Designing an antibody against a Clostridium DUF3888 protein

How does an antibody grip a surface that mixes acidic side chains, tyrosine rings and exposed backbone? Polar groups give up water when buried and need replacement partners, while rings need close nonpolar contact. This is the problem posed by our site on a DUF3888 domain-containing protein from Clostridium. Every structure and binding effect here is computed, and none is measured.

The target: MMLLRPTIQQGVDDYYKRYFTETPGVGSGPVEILDIRKDSNGGYDITVNVLPYYGPHNSVGKDQMLLYVTENSTEIKSFQHLESYEIYGSYQDYIIQWPPS

The starting antibody Fv: VH: QVQLVQSGGEVKKPGASVKVSCKASGYISDRTYLSWVRQAPGQGLEWMGWIILKRGVANYEQKFQGRVTMTTDTSTGTAYMELRSLTSDDTAVYYCARRAYDEYIDELISVLDVWGQGTTVTVSS VL: DIQLTQSPDSLAVSLGERATINCKSSQSLYNSNEQINELAWYQQKPGQPPKLLIYWASTRQSGVPDRFSGSGSGTDFTLTISSLQAEDVAVYYCQQLLGLPRTFGGGTKVDIK

Here is the predicted structure of the unmutated complex.
């Protein structure tokens, strides 16, 4: 799990940078593993859901990623934005535009 | 330490456009937001939107969407607000103002701590 | 939109006496995620732009005299000027920062006597 978080954060950053002035974090926040499949080459396809956030608990969305993991590498094969959550107060000033549903 | 100096007052006819400038001097960063707020004669304050001075990224309040364009010239530190299709209801003083940043908590705060002097726009036939 | 109702519309207070201005919001301004009340107070003297006095309901902006204080939570907020000075003659506005659009109260005019 901890080895995947930098790659997960990169996926979040790449998606949100056009939508928010500061990209939200995944940090130590929840990551839900939905599926793990081993391929014939010894790698793993891992499907995860994440809740990127601002501050202590301002989740901005729910996002799904397909990760390909080997002994020496982790890469993002796909990214899907599933939901947007409402933001209140000063973090509203980070919003350029909402991601499409 | 930031100062905001706005362009002079203007008289416009209905249907015209106006473009107000706001020059920022002093410390300017990638997080310098300039908001635009207007005040009709004898009335309160109305928030119009904001722009990030160095990035040119803007967000407009829904009431003004489609009629307003905010831009920047980063070489001069100047922000512009253009309001189109003017009516007499647009007669107001237009202010630019900076969003506060609290250095002790390293956090942006949505309040407006530095204001320009205001630009009076009068729309009359 | 979140509506702010200020009261009174105007008041006259003798020099050195207490002035009290109220702001009521149509919904709670408490941001439980940040544990703050998203309300600010501004002073506007004739012919001048507004000046920030108070944010987060009770936090005084740097350079604002100690006689200005803010209090309240949720939907009910108060700006107090403990000893009115001649330079405090102005219109005072509250502003909510919980939601979009950012909205202001209608203002309270404070005069001497």

Numbering runs sequentially along each chain. H: and L: mark the antibody's heavy and light chains, and unprefixed residues belong to the target. Each design is made from, and compared with, the best so far, called the baseline.

We begin with H:p.Val57Met and L:p.Arg102His. The valine rests against Ile96, while the arginine forms a salt bridge with Asp93 and hydrogen-bonds to Gln92 and the Gly89 backbone. Does this variant bind less well than the baseline?

Prediction: yes, far less well. No reliable bound arrangement emerges. Histidine, shorter and mostly neutral, probably cannot replace arginine's three links, though the methionine may share the blame.

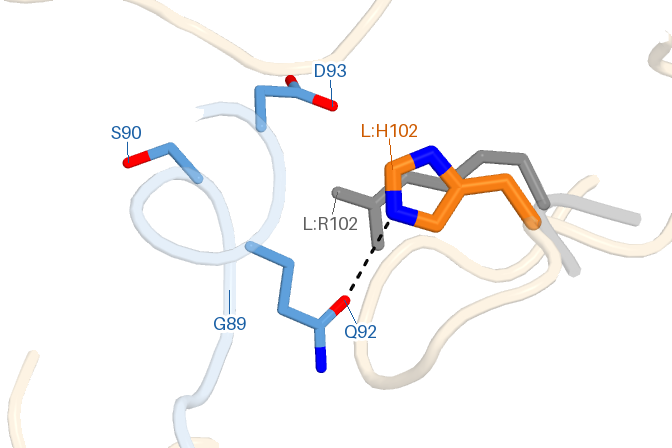
L:p.Arg102His near Gly89, Gln92 and Asp93, with the old side chain gray, the new one orange and target residues blue. In every panel, a dashed line is a polar contact in that particular model; the discussion ignores those that don't recur across predictions.

Take H:p.Arg31Gln, H:p.Arg55Lys, H:p.Arg99Ile and H:p.Ser110Arg. H:Arg31 pairs with Glu22, H:Arg55 bonds to the Thr21 backbone, H:Arg99 engages Asp93 and the Ser90 backbone, and H:Ser110 bonds to Asp93. Will the target be bound less tightly?

Prediction: yes, much less tightly. The antibody cannot be placed with confidence. Removing two salt bridges while putting a bulky residue in serine's place is plausibly too disruptive, but we cannot single out one mutation.

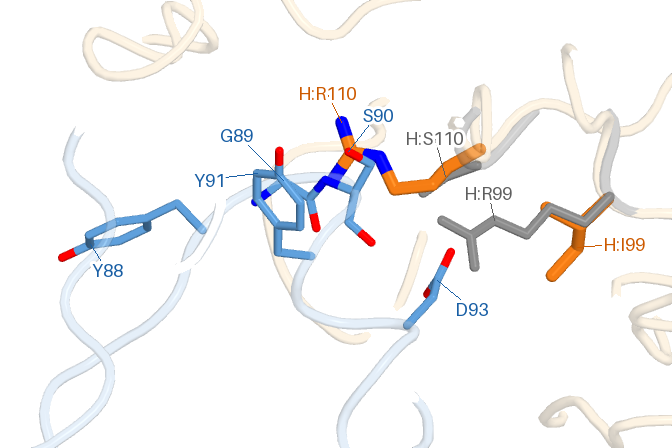
H:p.Ser110Arg and H:p.Arg99Ile near Ser90 and Asp93, with the variant laid onto the earlier design's pose.

Now consider H:p.Ser110Thr with L:p.Leu97Asn. The serine bonds to Asp93, and the leucine grazes Gly89, Ser90 and Gln92. How would you describe the impact on binding?

Prediction: negative, most likely. The binding geometry is uncertain. Threonine keeps a hydroxyl, but its extra methyl may crowd the site, or asparagine may unsettle a loop that leucine supported.

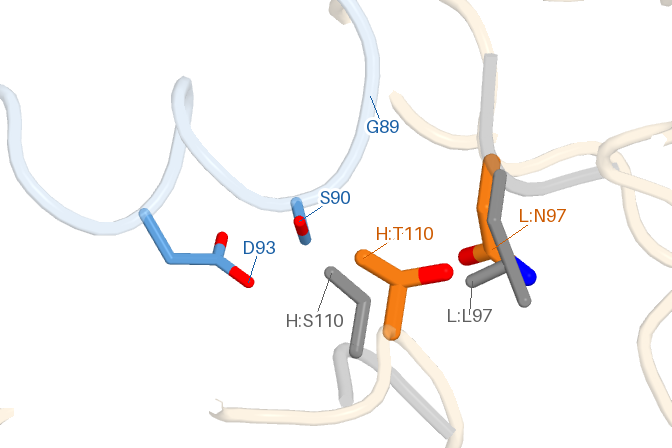
H:p.Ser110Thr and L:p.Leu97Asn beside Gly89, Ser90 and Asp93.

Another design combines H:p.Arg31Lys, H:p.Ile52Arg, L:p.Glu34Ser and L:p.Arg102Lys. The first three original residues contact Glu22, Thr21 and Asn58 respectively, and L:Arg102 links Gly89, Gln92 and Asp93. Is binding impaired?

Prediction: yes, severely. No dependable complex results. Lysine preserves charge but lacks arginine's flat, branched array of hydrogen-bond donors, which may matter at L:102. The other mutations could also contribute.

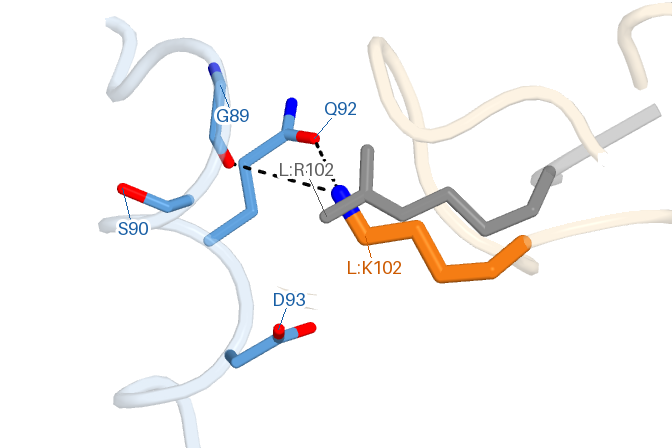
L:p.Arg102Lys near Gly89, Gln92 and Asp93.

Turn to H:p.Glu107Asp and H:p.Leu108Ile, in the third heavy-chain loop. The glutamate has no lasting target contact, and the leucine only brushes Ser90 and Tyr94. Does this variant bind less well?

Prediction: no, it binds better and becomes the baseline. H:Asp107 lies against Tyr91 and hydrogen-bonds to it and Tyr94. H:Ile108 nestles against Ser90, Asp93 and Tyr94, while H:Ser110 gains bonds to Ser90. A shorter acid and a shifted branch point together seem to seat the loop better against the target's helix.

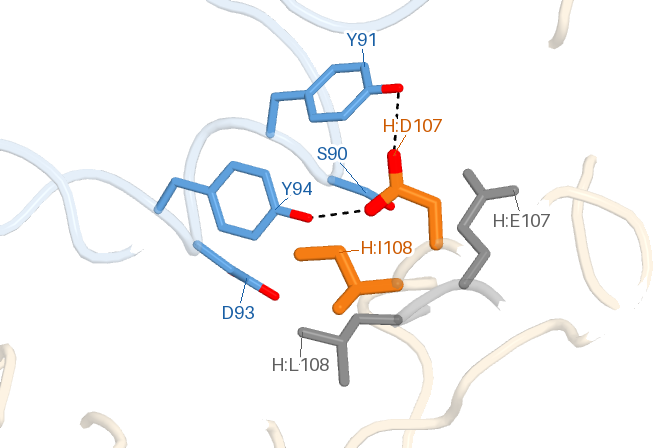
H:p.Leu108Ile and H:p.Glu107Asp with Ser90, Tyr91, Asp93 and Tyr94.

What about H:p.Tyr33Trp alone? The tyrosine hydrogen-bonds to Thr21 and the Asp93 backbone, and also leans on Asp93. Will the target be bound less tightly?

Prediction: yes, less tightly. Where the antibody sits becomes unclear. Tryptophan is aromatic too, but it is larger and lacks the hydroxyl that apparently ties these two target segments together.

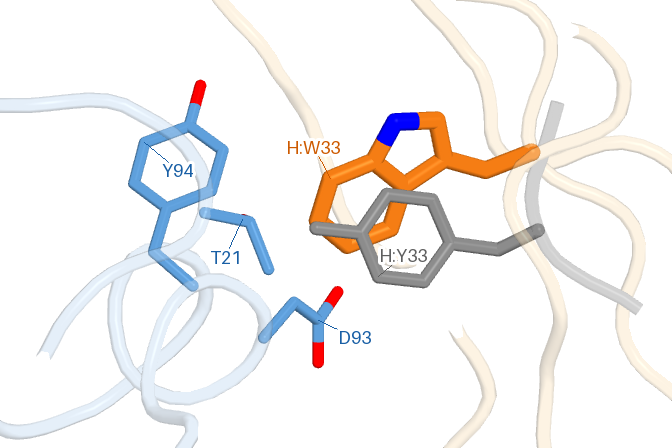
H:p.Tyr33Trp near Thr21, Asp93 and Tyr94.

Next come H:p.Arg99Ile and L:p.Leu100Phe. In this baseline the arginine only skims Asp93, while the leucine lies against Gln92. How would you describe the impact?

Prediction: strongly negative, most likely. There is no trustworthy placement to inspect. A rigid ring may fit poorly beside Gln92, or losing positive charge near Asp93 may be costly when nothing replaces it.

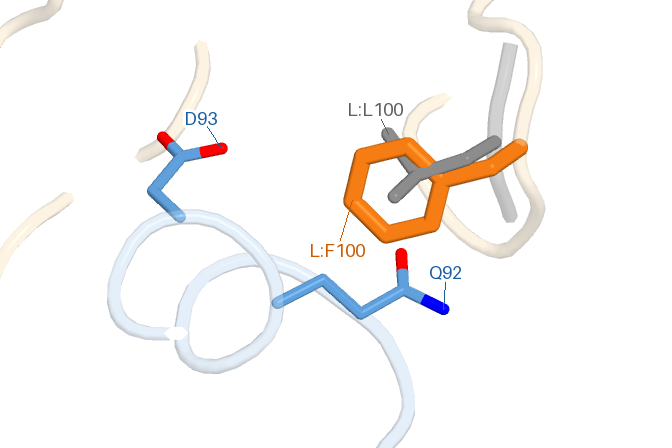
L:p.Leu100Phe near Gln92 and Asp93, with the variant laid onto the earlier design's pose.

Consider H:p.Asp107Ser with L:p.Asn31His. The aspartate bonds to Tyr91 and Tyr94, and the asparagine makes glancing contact with Tyr88 and Gly89. Is binding impaired?

Prediction: yes, it is impaired. H:Ser107 scarcely reaches Tyr91 and Tyr94, and H:Ser110 loses a bond to Ser90. L:His31 settles against Tyr88 and L:Glu34 bonds to Tyr91, but these gains apparently fail to offset the losses along the heavy-chain loop.

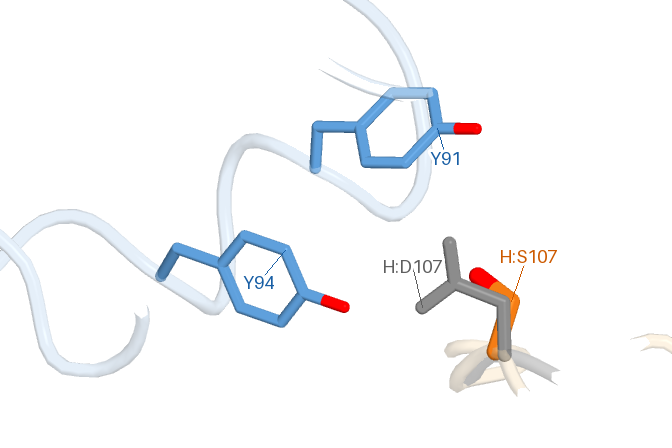
H:p.Asp107Ser beside Tyr91 and Tyr94.

Now pair H:p.Arg55Asp with L:p.Leu98Phe. The arginine touches Thr21 and bonds to its backbone. The leucine rests on Tyr88 and shares a backbone-to-backbone hydrogen bond with Gly89. Does this variant bind less well?

Prediction: yes, less well. The complex is poorly defined. Aspartate cannot donate arginine's hydrogen bond and brings negative charge toward the segment carrying Glu22. That is a plausible cause, though this design cannot separate the two mutations.

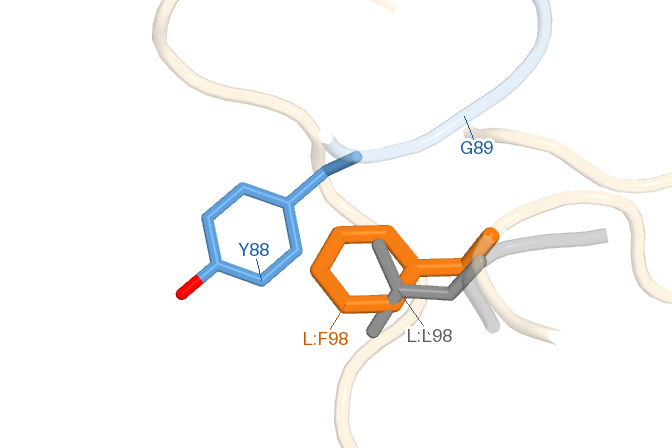
L:p.Leu98Phe beside Tyr88 and Gly89.

Take H:p.Tyr101Arg and L:p.Gly99Leu. The tyrosine has no persistent target contact, and the glycine just grazes Gln92. Will the target be bound less tightly?

Prediction: no, more tightly, and both mutations enter the baseline. L:Leu99 reaches Tyr88, while H:Arg101 finds no steady partner. H:Ile105 gains contacts with Glu22, Tyr54 and Tyr94 as H:Asp107 loses its hold on Tyr91 and Tyr94. Covering Tyr88 probably helps, but so might the shift in heavy-chain contacts.

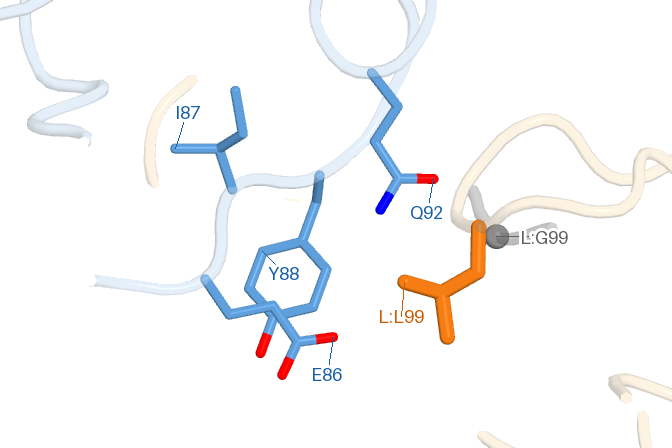
L:p.Gly99Leu near Glu86, Ile87, Tyr88 and Gln92.

Now try H:p.Tyr33Val, again replacing the residue that links Thr21 to the Asp93 backbone. How would you describe the impact?

Prediction: strongly negative, most likely. No convincing bound structure appears. Valine offers neither the ring's reach nor a hydroxyl, so the link is presumably lost.

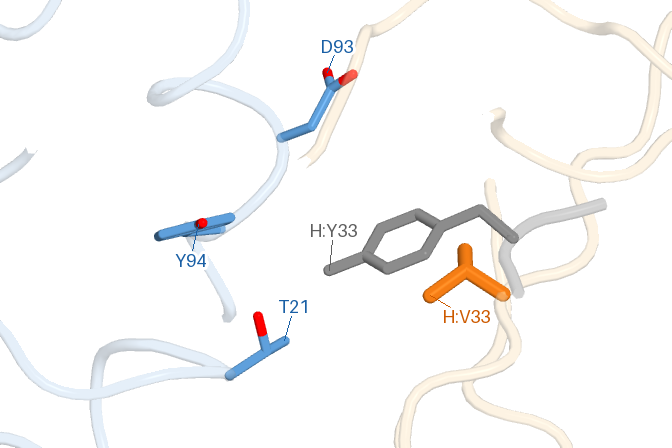
H:p.Tyr33Val near Thr21, Asp93 and Tyr94.

Consider L:p.Asn31Tyr and L:p.Leu100Gln. The asparagine lightly touches Tyr88 and Gly89, while the leucine lies against Gln92 and bonds to it through its own backbone. Is binding impaired?

Prediction: yes, it is impaired. L:Tyr31 bonds to Asn58 and meets Tyr88, Gly89 and Tyr91, and L:Gln100 keeps both Gln92 contacts. Among other shifts, H:Ile105 leaves Tyr54 and H:Asp106 leaves Gly55. The contacts do not clearly explain the result, and added contact evidently need not improve a design.

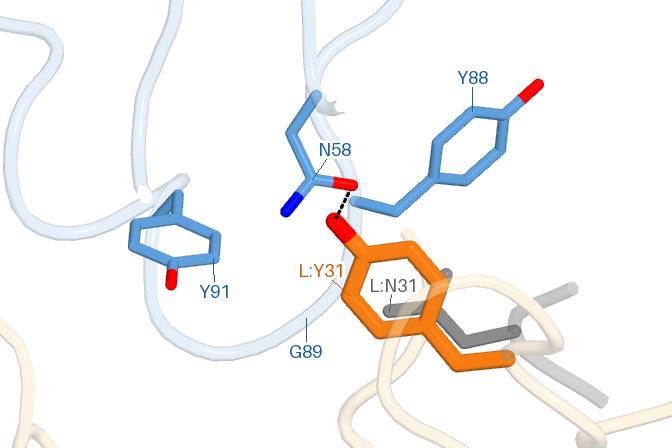
L:p.Asn31Tyr among Asn58, Tyr88, Gly89 and Tyr91.

Here is L:p.Leu98Phe on its own. The leucine still touches Tyr88 and bonds to the Gly89 backbone. Does this variant bind less well?

Prediction: no, it binds better and is carried forward. L:Phe98 retains both contacts, and its ring probably suits Tyr88 better. Nearby, L:Asn31 bonds to the Tyr88 backbone and L:Glu34 presses against Asn58, while L:Asn33 loses its Asn58 bond. This points to H:p.Arg55Asp as the earlier pairing's problem, although the baseline has since changed.

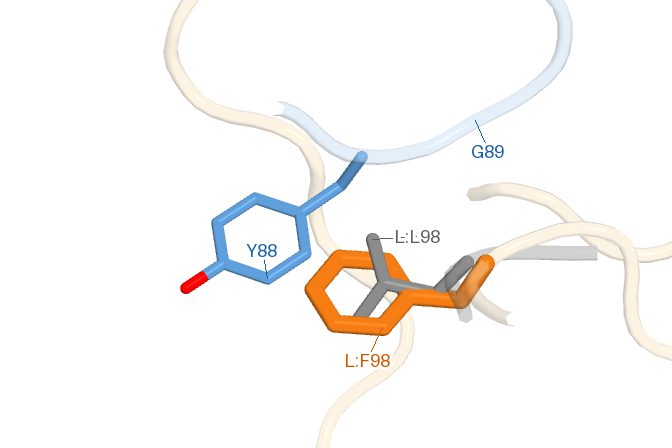
L:p.Leu98Phe with Tyr88 and Gly89.

Next are L:p.Asn33Gln and L:p.Leu100Arg. The asparagine now only brushes Pro56, His57 and Asn58, and the leucine holds Gln92 as before. Will the target be bound less tightly?

Prediction: no, about equally tightly, so the baseline stays. L:Gln33 meets Asn58, and L:Arg100 touches Gln92 but lacks the backbone bond and forms no salt bridge. H:Trp50 gains contact with Asp93 while H:Ser110 loses a Ser90 bond. Gains and losses seem to cancel.

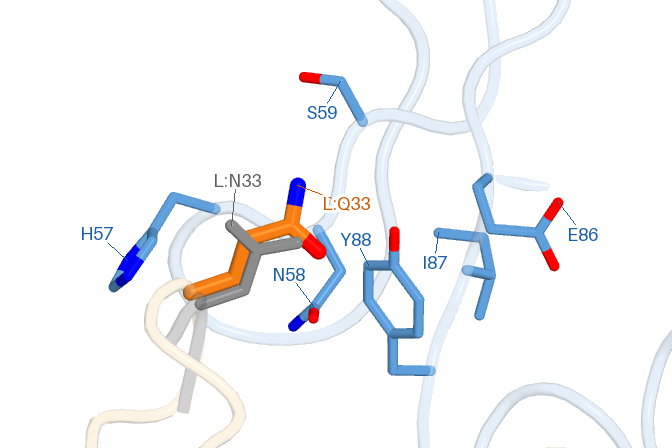
L:p.Asn33Gln near His57, Asn58, Ser59 and Tyr88.

Now combine L:p.Asn33Gln and L:p.Leu100Arg with H:p.Arg99Ile and H:p.Ile105Ser. In this baseline H:Arg99 forms a salt bridge with Asp93, and H:Ile105 contacts Glu22, Tyr54 and Tyr94. How would you describe the impact?

Prediction: positive, most likely, and all four join the baseline. Neither H:Ile99 nor H:Ser105 keeps a steady target contact. Instead, L:Arg100 pairs with Asp93, H:Trp50 bonds to Asp93 and touches Thr21, and L:Gln33 meets Asn58. Since the light-chain pair alone changed little, the heavy-chain pair appears to tip the balance. One arginine may be taking over from another, a replacement that the earlier H:p.Arg99Ile designs may have lacked.

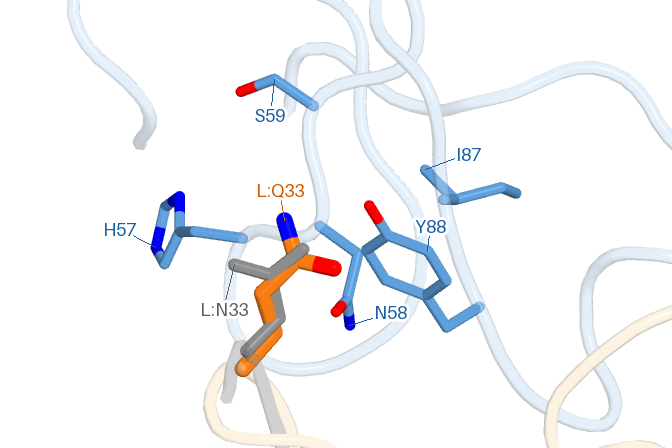
L:p.Asn33Gln near His57, Asn58, Ser59, Ile87 and Tyr88.

Consider H:p.Asp107Glu, H:p.Ser110Ala, L:p.Gln33Asn and L:p.Arg100Tyr. The aspartate bonds to Tyr91, the serine to Ser90 and Asp93, the glutamine touches Asn58, and the arginine engages Gln92 and Asp93. Is binding impaired?

Prediction: yes, severely. H:Glu107 and L:Asn33 add bonds to Tyr94 and Asn58 respectively. However, H:Ala110 merely touches Ser90, L:Tyr100 offers Asp93 a neutral hydrogen bond in place of a salt bridge, and H:Trp50 loses its Asp93 bond. Stripping partners from that carboxylate is the likeliest cost.

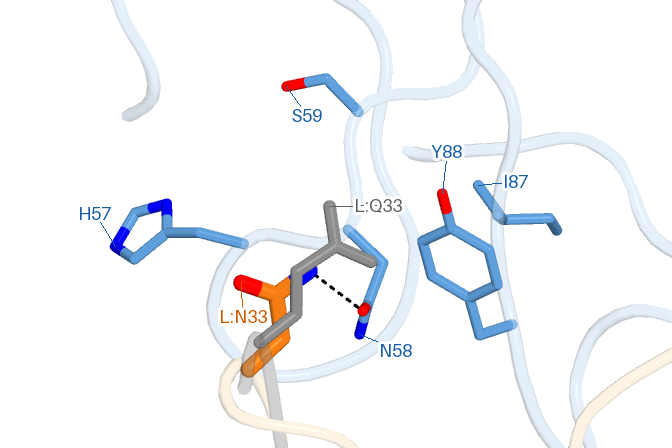
L:p.Gln33Asn beside His57, Asn58, Ser59 and Tyr88.

What about H:p.Tyr33Asp? The tyrosine still bonds to Thr21 and the Asp93 backbone. Does this variant bind less well?

Prediction: yes, far less well. The bound arrangement is unresolved. Aspartate is short and may be repelled by Asp93. Like tryptophan and valine, it probably cannot present a hydrogen-bond donor where tyrosine does.

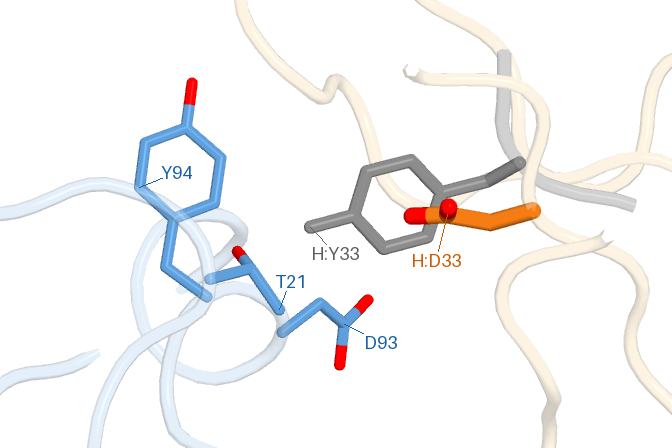
H:p.Tyr33Asp near Thr21, Asp93 and Tyr94.

The best design overall is the one that pairs H:Ile99 with L:Arg100. It is predicted to bind far better than the starting antibody, with a confidently modelled interface. Here H:Arg101 also has partners, forming a salt bridge with Glu22 and a hydrogen bond to Tyr94.

Its sequence: VH: QVQLVQSGGEVKKPGASVKVSCKASGYISDRTYLSWVRQAPGQGLEWMGWIILKRGVANYEQKFQGRVTMTTDTSTGTAYMELRSLTSDDTAVYYCARIARDEYSDDIISVLDVWGQGTTVTVSS VL: DIQLTQSPDSLAVSLGERATINCKSSQSLYNSQEQINELAWYQQKPGQPPKLLIYWASTRQSGVPDRFSGSGSGTDFTLTISSLQAEDVAVYYCQQLFLRPRTFGGGTKVDIK

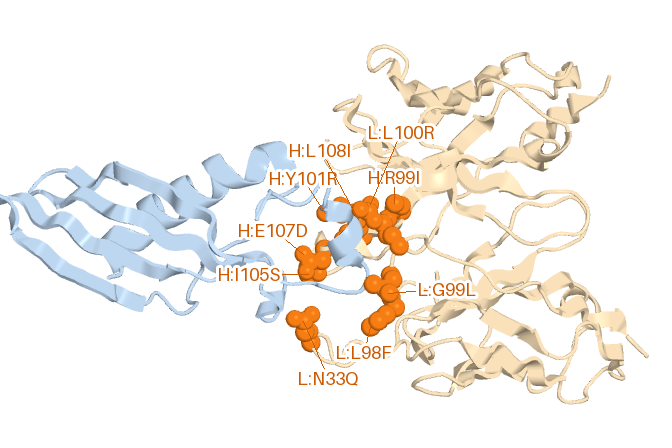
The whole final complex, with the target pale blue, the antibody pale orange and side chains that differ from the start as orange spheres.

So what does this target want? The predictions favor surrounding Asp93 with positive charge and hydrogen-bond donors: arginines at L:100 and L:102, tryptophan at H:50 and a small serine at H:110. They favor tyrosine at H:33, bridging to Thr21, and arginines at H:31, H:55 and H:101 facing Thr21 and Glu22. Tyr88 suits nonpolar cover from L:Phe98 and L:Leu99, while the helix carrying Tyr91 and Tyr94 suits H:Asp107 with H:Ile108. L:Gln33 and L:Glu34 at Asn58, and H:Val57 and H:Asn59 at Ile96, complete the edges.

The clearest predicted warning is against replacing H:Tyr33, since each substitution there was tested alone. Less certainly, because the mutations came in groups, the predictions disfavor changing L:Arg102 or H:Ser110, placing an acid at H:55 or a ring at L:31 or L:100, and taking a positive charge from Asp93 without supplying another that reaches it.